Engineer: The target is acyl-coenzyme A thioesterase THEM4 from Pleomorphomonas: MKGARMYDTEGLSITGTPCPDDAPCAVKSYEETRKAHLGCMVCGEGGPDAPAFGLRFIPDPAGGVLATFRTARRYQGYAGILHGGVISTLLDAAMVHCLFARGVTAVTAEMTVRFLREVPVDCDVCVGATLIGERHGVFQAVASLSRGGTRFAVAKGKFCRSVR

The starting minibinder is: MYFDYSREQLRGMSKEQLRFAILRIIFWIEYFAWEFGEDPGGIDEMYRLLGKDLSREELFRLAMRFYREFRREYEEWRRRQ

Predicted starting complex, target first:
């Protein structure tokens, strides 16, 4: 694994792994839940009037997700620096996709973000998340944005199950 | 529930799965330190170690080391509450 490449969604074989017959398939359940989210700014298909970021998260069978995002000037806040709102959007999406991977549709109830280092535009970053717990229909998750060994931002959130 | 691993689970993981597991353990440490108002210390170093080109066996040992650290700190932090 070379340091310039965290995960290559085209090179990963996780989407080709058959689901176990006697357990919910994380890939199958994730695709069903994602289809209900096709208008999403982050992971949706987009359209002429509302282009999407185009992220595709790779669910991990143990309950995490990971994606690569290419930063660009169109996402900047200060010149050359990724907008904090975009960072927050990536972290929120990663945490919600942890729920999608379990077949759960949910809405964000609370999110706290710590911005640790400025993120330059025109680079590849990795956003990941994992579930922490679930009580009474409220899910807790944590996410981070990083590149190589550098951590740019972290978030935690609470998510409520939604009827869809 | 979502923050447990057994030695057997980790030993059965591929190299890529172990990298995910290590990242999740780091997330657990950071999350619970945050929840308990503690300074976890060493998170940046853990990311640096994860970024190395390590063998599967080295990653397994790293995962076990970080998991034991997580359990020790989590239990101590919880007792302080």
């Amino acid at each position: 694994m070379k340091g310039a490449r965290m995960y290559d969604t085209e090179g990963l074989s996780i989407t080709g792994t058959p689901c176990p017959d006697d357990a919910p398939c994380a890939v199958k359940s994730y695709e069903e839940t994602r289809k209900a989210h096709l208008g999403c700014m982050v992971c949706g298909e987009g359209g002429p009037d509302a282009p999407a970021f185009g992220l595709r998260f790779i669910p991990d069978p143990a309950g995490g997700v990971l994606a690569t995002f290419r930063t660009a000037r169109r996402y900047q806040g200060y010149a050359g620096i990724l907008h904090g709102g975009v960072i927050s959007t990536l972290l929120d999406a990663a945490m919600v996709h942890c729920l999608f991977a379990r077949g759960v549709t949910a809405v964000t109830a609370e999110m706290t973000v710590r911005f640790l280092r400025e993120v330059p535009v025109d680079c590849d970053v990795c956003v990941g998340a994992t579930l922490i717990g679930e009580r009474h229909g409220v899910f807790q998750a944590v996410a981070s944005l990083s590149r190589g060994g550098t951590r740019f931002a972290v978030a935690k959130g609470k998510f409520c199950r939604s009827v869809r | 529930m979502y923050f447990d691993y057994s030695r057997e689970q980790l030993r059965g993981m591929s190299k890529e799965q172990l990298r995910f597991a290590i990242l999740r353990i780091i997330f657990w440490i950071e999350y619970f330190a945050w929840e308990f108002g503690e300074d976890p210390g060493g998170i940046d170093e853990m990311y640096r170690l994860l970024g190395k080109d390590l063998s599967r066996e080295e990653l397994f040992r790293l995962a076990m080391r970080f998991y034991r650290e997580f359990r020790r700190e989590y239990e101590e932090w919880r007792r302080r509450q």

Analyst: All structures and effects on binding here are computed rather than measured, so they may be mistaken.

Engineer: What do W28A and Y31F do together in the binder's second helix?

Analyst: The pair is expected to help, and this mutant becomes the incumbent. W28 only grazes the target's T130 and I132, and alanine likewise just brushes I132 and V142. F31 gives up tyrosine's hydrogen bond to the target's Q140 but packs against it, still touching I132, V142 and K156. A plain ring may suit this partly greasy patch, though the binder also shifts and neither change is isolated.

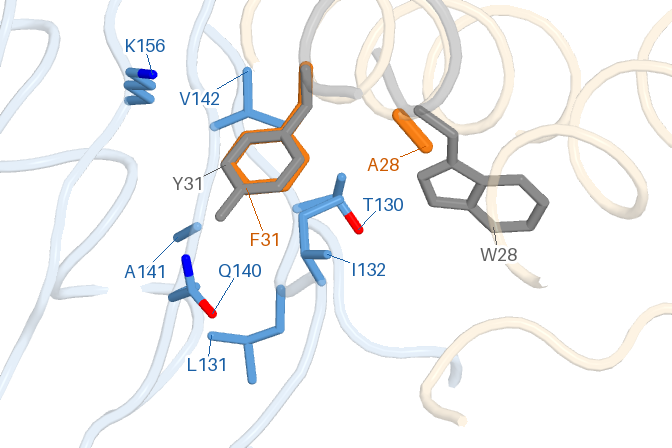
W28A and Y31F near the target's T130, I132, Q140 and V142, with old side chains gray, new ones orange and target residues blue. Dashes in these pictures mark polar contacts in a single prediction; some don't hold up in repeat predictions, and the text doesn't count them.

Engineer: How about Y47M, in the third helix?

Analyst: It scores below the incumbent. Y47 hydrogen-bonds to the target's S144 and lies against S146, G149 and R151. Methionine holds only R151, and the binder moves. The site seems to favor a broad ring with a polar tip, and methionine offers neither.

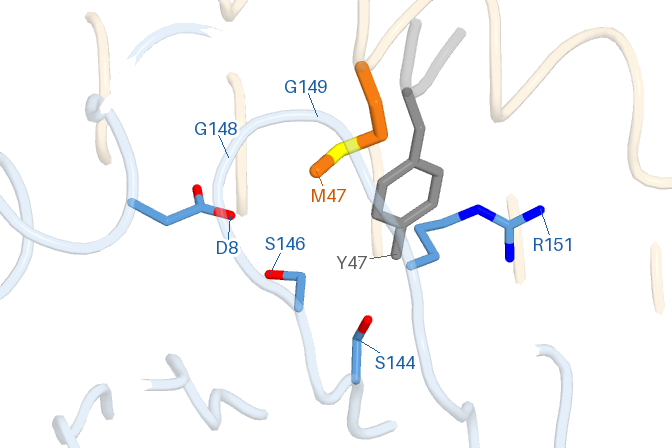
Y47M beside the target's S144, S146, G149 and R151.

Engineer: And E16L, in the second helix?

Analyst: That change is expected to hurt. E16 has no stable partner here, and leucine only skims the target's D8, while the binder's F20 loses touch with the target's V65. Leucine apparently adds a greasy surface without finding a place to bury it.

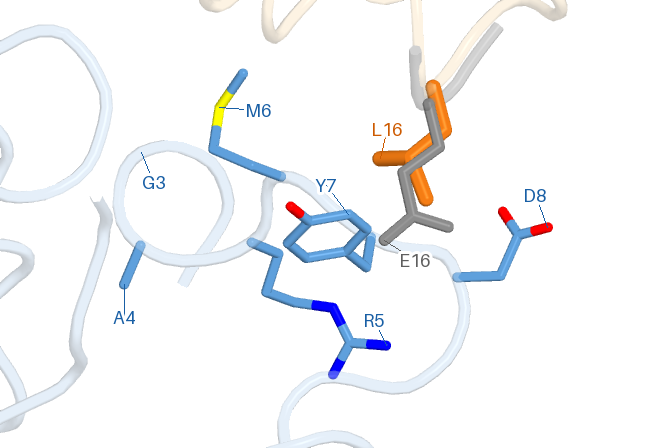
E16L near the target's M6, Y7 and D8.

Engineer: What happens with R24Q on the same helix?

Analyst: It scores about level, so the incumbent stays. R24 forms a salt bridge with the target's D60 and hydrogen bonds to T130 and the backbone of A62. Glutamine keeps the T130 bond and rests on G64, while the binder's Y2 and Y5 gain contacts with the target's R102 and A62, respectively. The salt bridge looks dispensable, perhaps because those gains compensate.

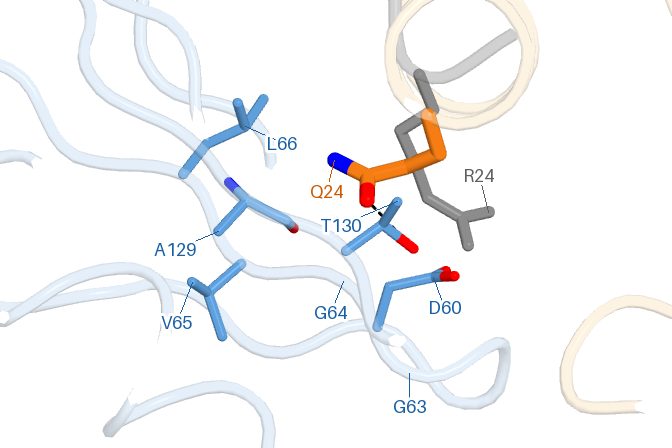
R24Q among the target's D60, G64 and T130.

Engineer: Suppose F20L in the second helix comes with I43M in the third.

Analyst: That mutant falls far below the incumbent, with no reliable placement on the target. In the incumbent, F20 covers the target's D60, G64, V65 and L66, and I43 leans on R151. Leucine may be too small to replace the ring, but methionine could share the blame.

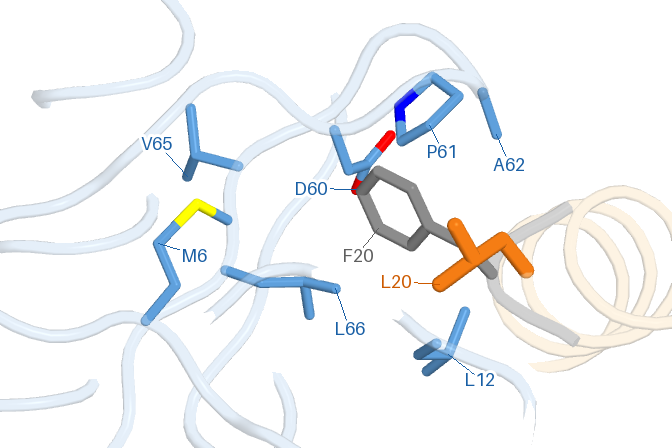
F20L near the target's D60, V65 and L66.

Engineer: What about exchanging aromatics, with F31W and W34F?

Analyst: They are expected to hurt badly, and the binder's position becomes uncertain. F31 normally fits against the target's I132, Q140, V142 and K156, while W34 spreads over T112, R114 and V154 through K156. A larger ring might crowd the first site and a smaller one underfill the second, but these effects can't be separated.

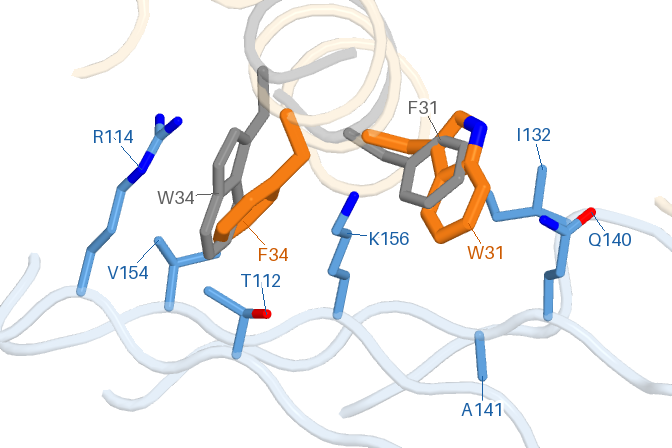
F31W and W34F by the target's T112, R114, I132, Q140 and K156.

Engineer: And W34D alone?

Analyst: It scores far below the incumbent, and no dependable complex emerges. Aspartate might seem a match for the target's R114 and K156. But tryptophan lays a wide face across them and the neighboring strand residues, which a short acid cannot do. I infer that coverage matters more here than opposite charge.

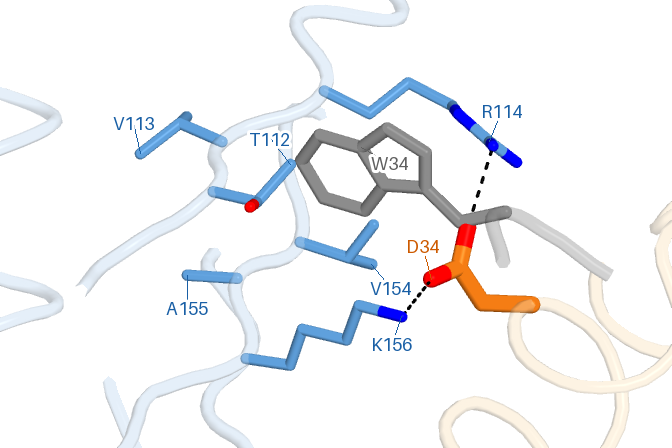
W34D facing the target's T112, R114, V154 and K156.

Engineer: How do R24K and I43L fare?

Analyst: Together they are expected to hurt. Lysine keeps the salt bridge to the target's D60 but loses the hydrogen bonds to A62 and T130. L43 still touches the target's R151, although the binder's E30 stops packing there. Since glutamine keeps the T130 bond and holds level, that bond may matter more than charge, provided I43L isn't the cause.

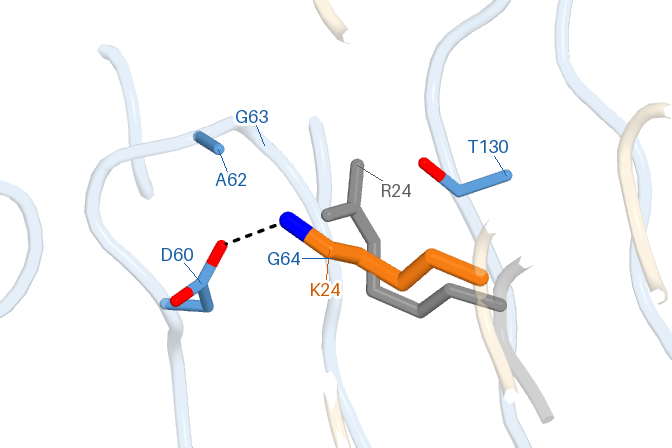
R24K near the target's D60, A62 and T130.

Engineer: What of F27I with E30R, both in the second helix?

Analyst: This mutant lands far below the incumbent and has no trustworthy binding position. F27 ordinarily lies over the target's G128, A129, T130 and S144, and E30 pairs with R151. Arginine would confront R151 with a like charge, and branched isoleucine may fit the shallow strand surface poorly. Either could be responsible.

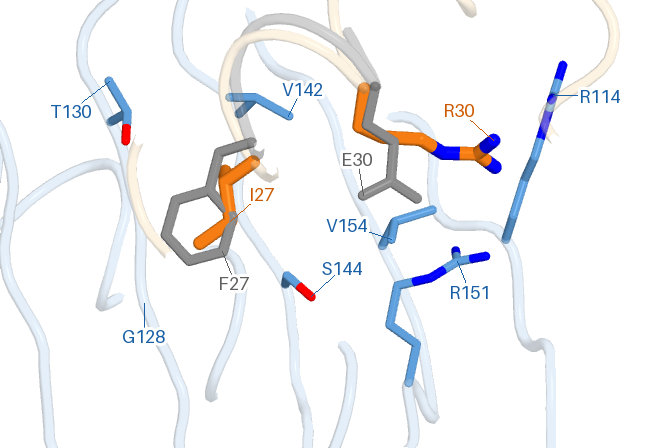
F27I and E30R by the target's G128, T130, S144 and R151.

Engineer: What if F3Y, in the binder's opening loop, accompanies F20L?

Analyst: The pair is expected to hurt severely, leaving the binder without a convincing placement. F3 makes only glancing contact with the target's T130, whereas F20 is well seated on D60 and G64 through L66. Both mutants containing F20L fare this badly, which casts suspicion on it, though it never appears alone.

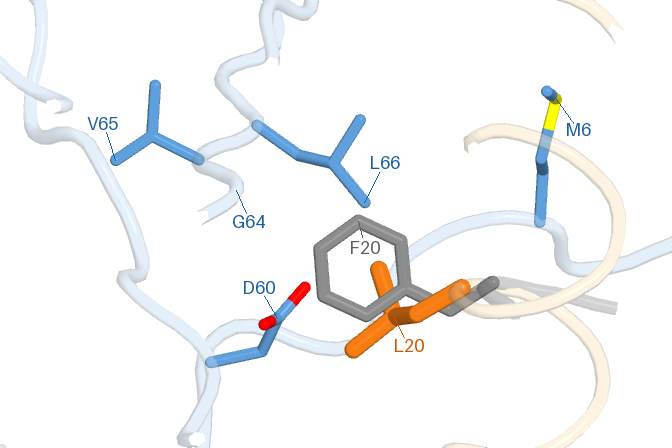
F20L beside the target's D60, G64, V65 and L66.

Engineer: What does A21V do in the second helix?

Analyst: It scores far above the incumbent and takes its place. Neither alanine nor valine has a lasting contact with the target, and the only new one is the binder's R24 packing on the target's T130. The contacts don't explain so large a gain. Valine might improve the binder's own packing, but that is a guess.

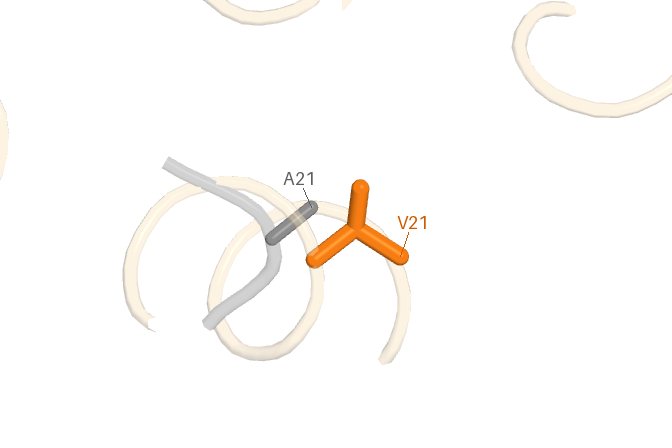
A21V, with no target residue near enough to be drawn.

Engineer: How about E45R and G51A in the third helix?

Analyst: They are expected to help, and both carry forward into the new incumbent. Position 45 stays clear of the target with either side chain. Alanine at 51 lightly touches the target's G148 and G149, where glycine had no steady contact. Alanine also favors helices more than glycine does, so a firmer helix is plausible, but E45R may contribute too.

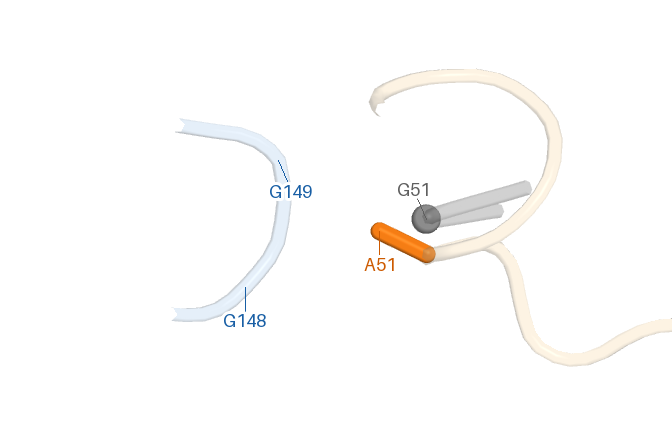
G51A next to the target's G148 and G149.

Engineer: And R24S with I43V?

Analyst: That combination scores below the incumbent. Serine loses arginine's salt bridge to the target's D60 and its hydrogen bonds to A62 and T130, merely brushing G64 and T130. V43 still meets the target's R151, and new contacts from the binder's Y5, L23 and L50 don't rescue the mutant. This again suggests that the T130 bond matters, though position 43 changes too.

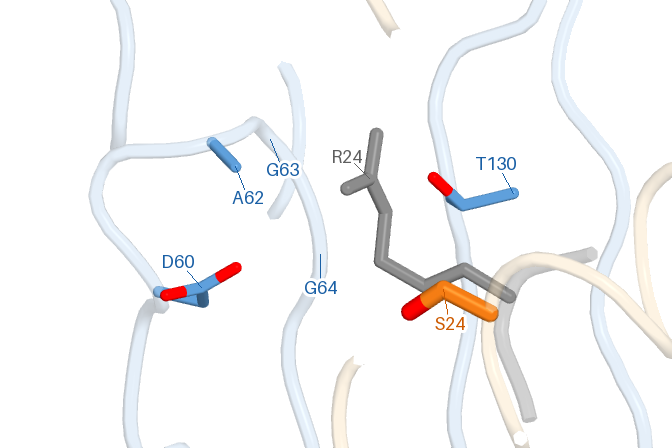
R24S near the target's D60, A62, G64 and T130.

Engineer: What comes of E16F and F27M in the second helix?

Analyst: This mutant is expected to help and becomes the incumbent. E16, which by now hydrogen-bonds to the target's S13, gives way to a ring nestled against I14, I58 and L66. Leucine didn't reach that greasy patch in the earlier design. M27 keeps phenylalanine's contacts and adds the target's V142 and A143, perhaps because a flexible chain follows the strands more closely. The binder's R48 also gains the target's G149. The credit can't be divided between the changes.

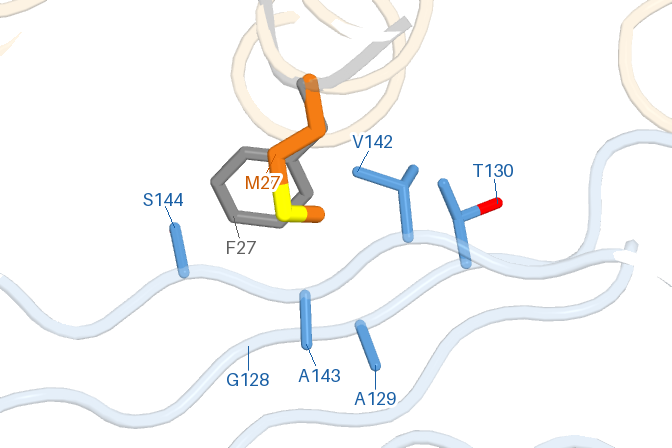
F27M over the target's G128, A129, T130, V142, A143 and S144.

Engineer: What about E30Y and F32L on that helix?

Analyst: They are expected to make little difference, so neither is kept. Tyrosine trades the salt bridge with the target's R151 for packing there and a hydrogen bond to R114, while still touching V154. L32 loses phenylalanine's contact with the target's I132, which the binder's Y74 picks up. Gains and losses seem to cancel.

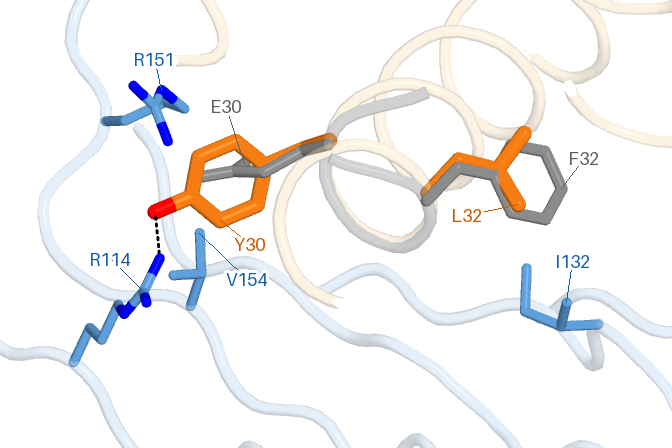
E30Y and F32L near the target's R114, I132, R151 and V154.

Engineer: Which design is best overall?

Analyst: It is the one carrying E16F, A21V, F27M, W28A, Y31F, E45R and G51A, which scores far above the start with a confidently predicted interface: MYFDYSREQLRGMSKFQLRFVILRIIMAIEFFAWEFGEDPGGIDRMYRLLAKDLSREELFRLAMRFYREFRREYEEWRRRQ

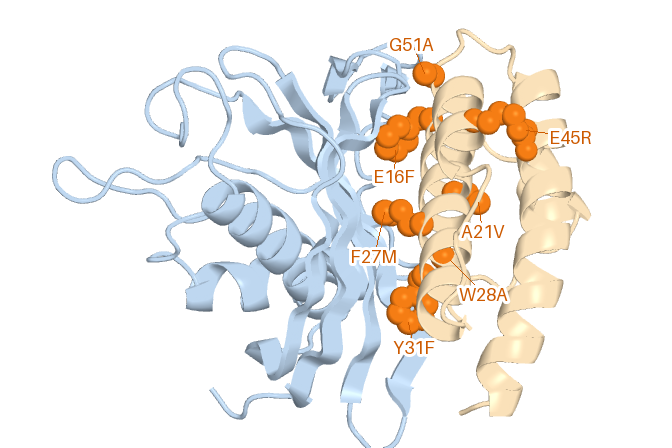
The final complex, with the target pale blue, the binder pale orange and side chains that differ from the start as orange spheres.

Engineer: So what does this target want from a binder?

Analyst: The predictions favor a helix that covers the target's strands with large hydrophobic side chains: the binder's F16 and F20 around the target's L66, M27 and F31 around V142, and W34 between R114 and K156. On the next helix, Y47 supplies a ring and a hydrogen bond to the target's S144.

At binder position 24, they favor arginine or glutamine, which can hydrogen-bond to the target's T130. The binder's acidic E30, E35 and D44 meet the target's R151, K156 and R117, though tyrosine at 30 appears tolerable. Valine at binder position 21 is strongly favored despite making no steady contact, and alanines at 28 and 51 come with improved mutants.

The single changes to avoid are W34D, Y47M and E16L. With less certainty, because they come in pairs, the predictions also disfavor leucine at 20, lysine or serine at 24, isoleucine at 27 with arginine at 30, and swapping the rings at 31 and 34.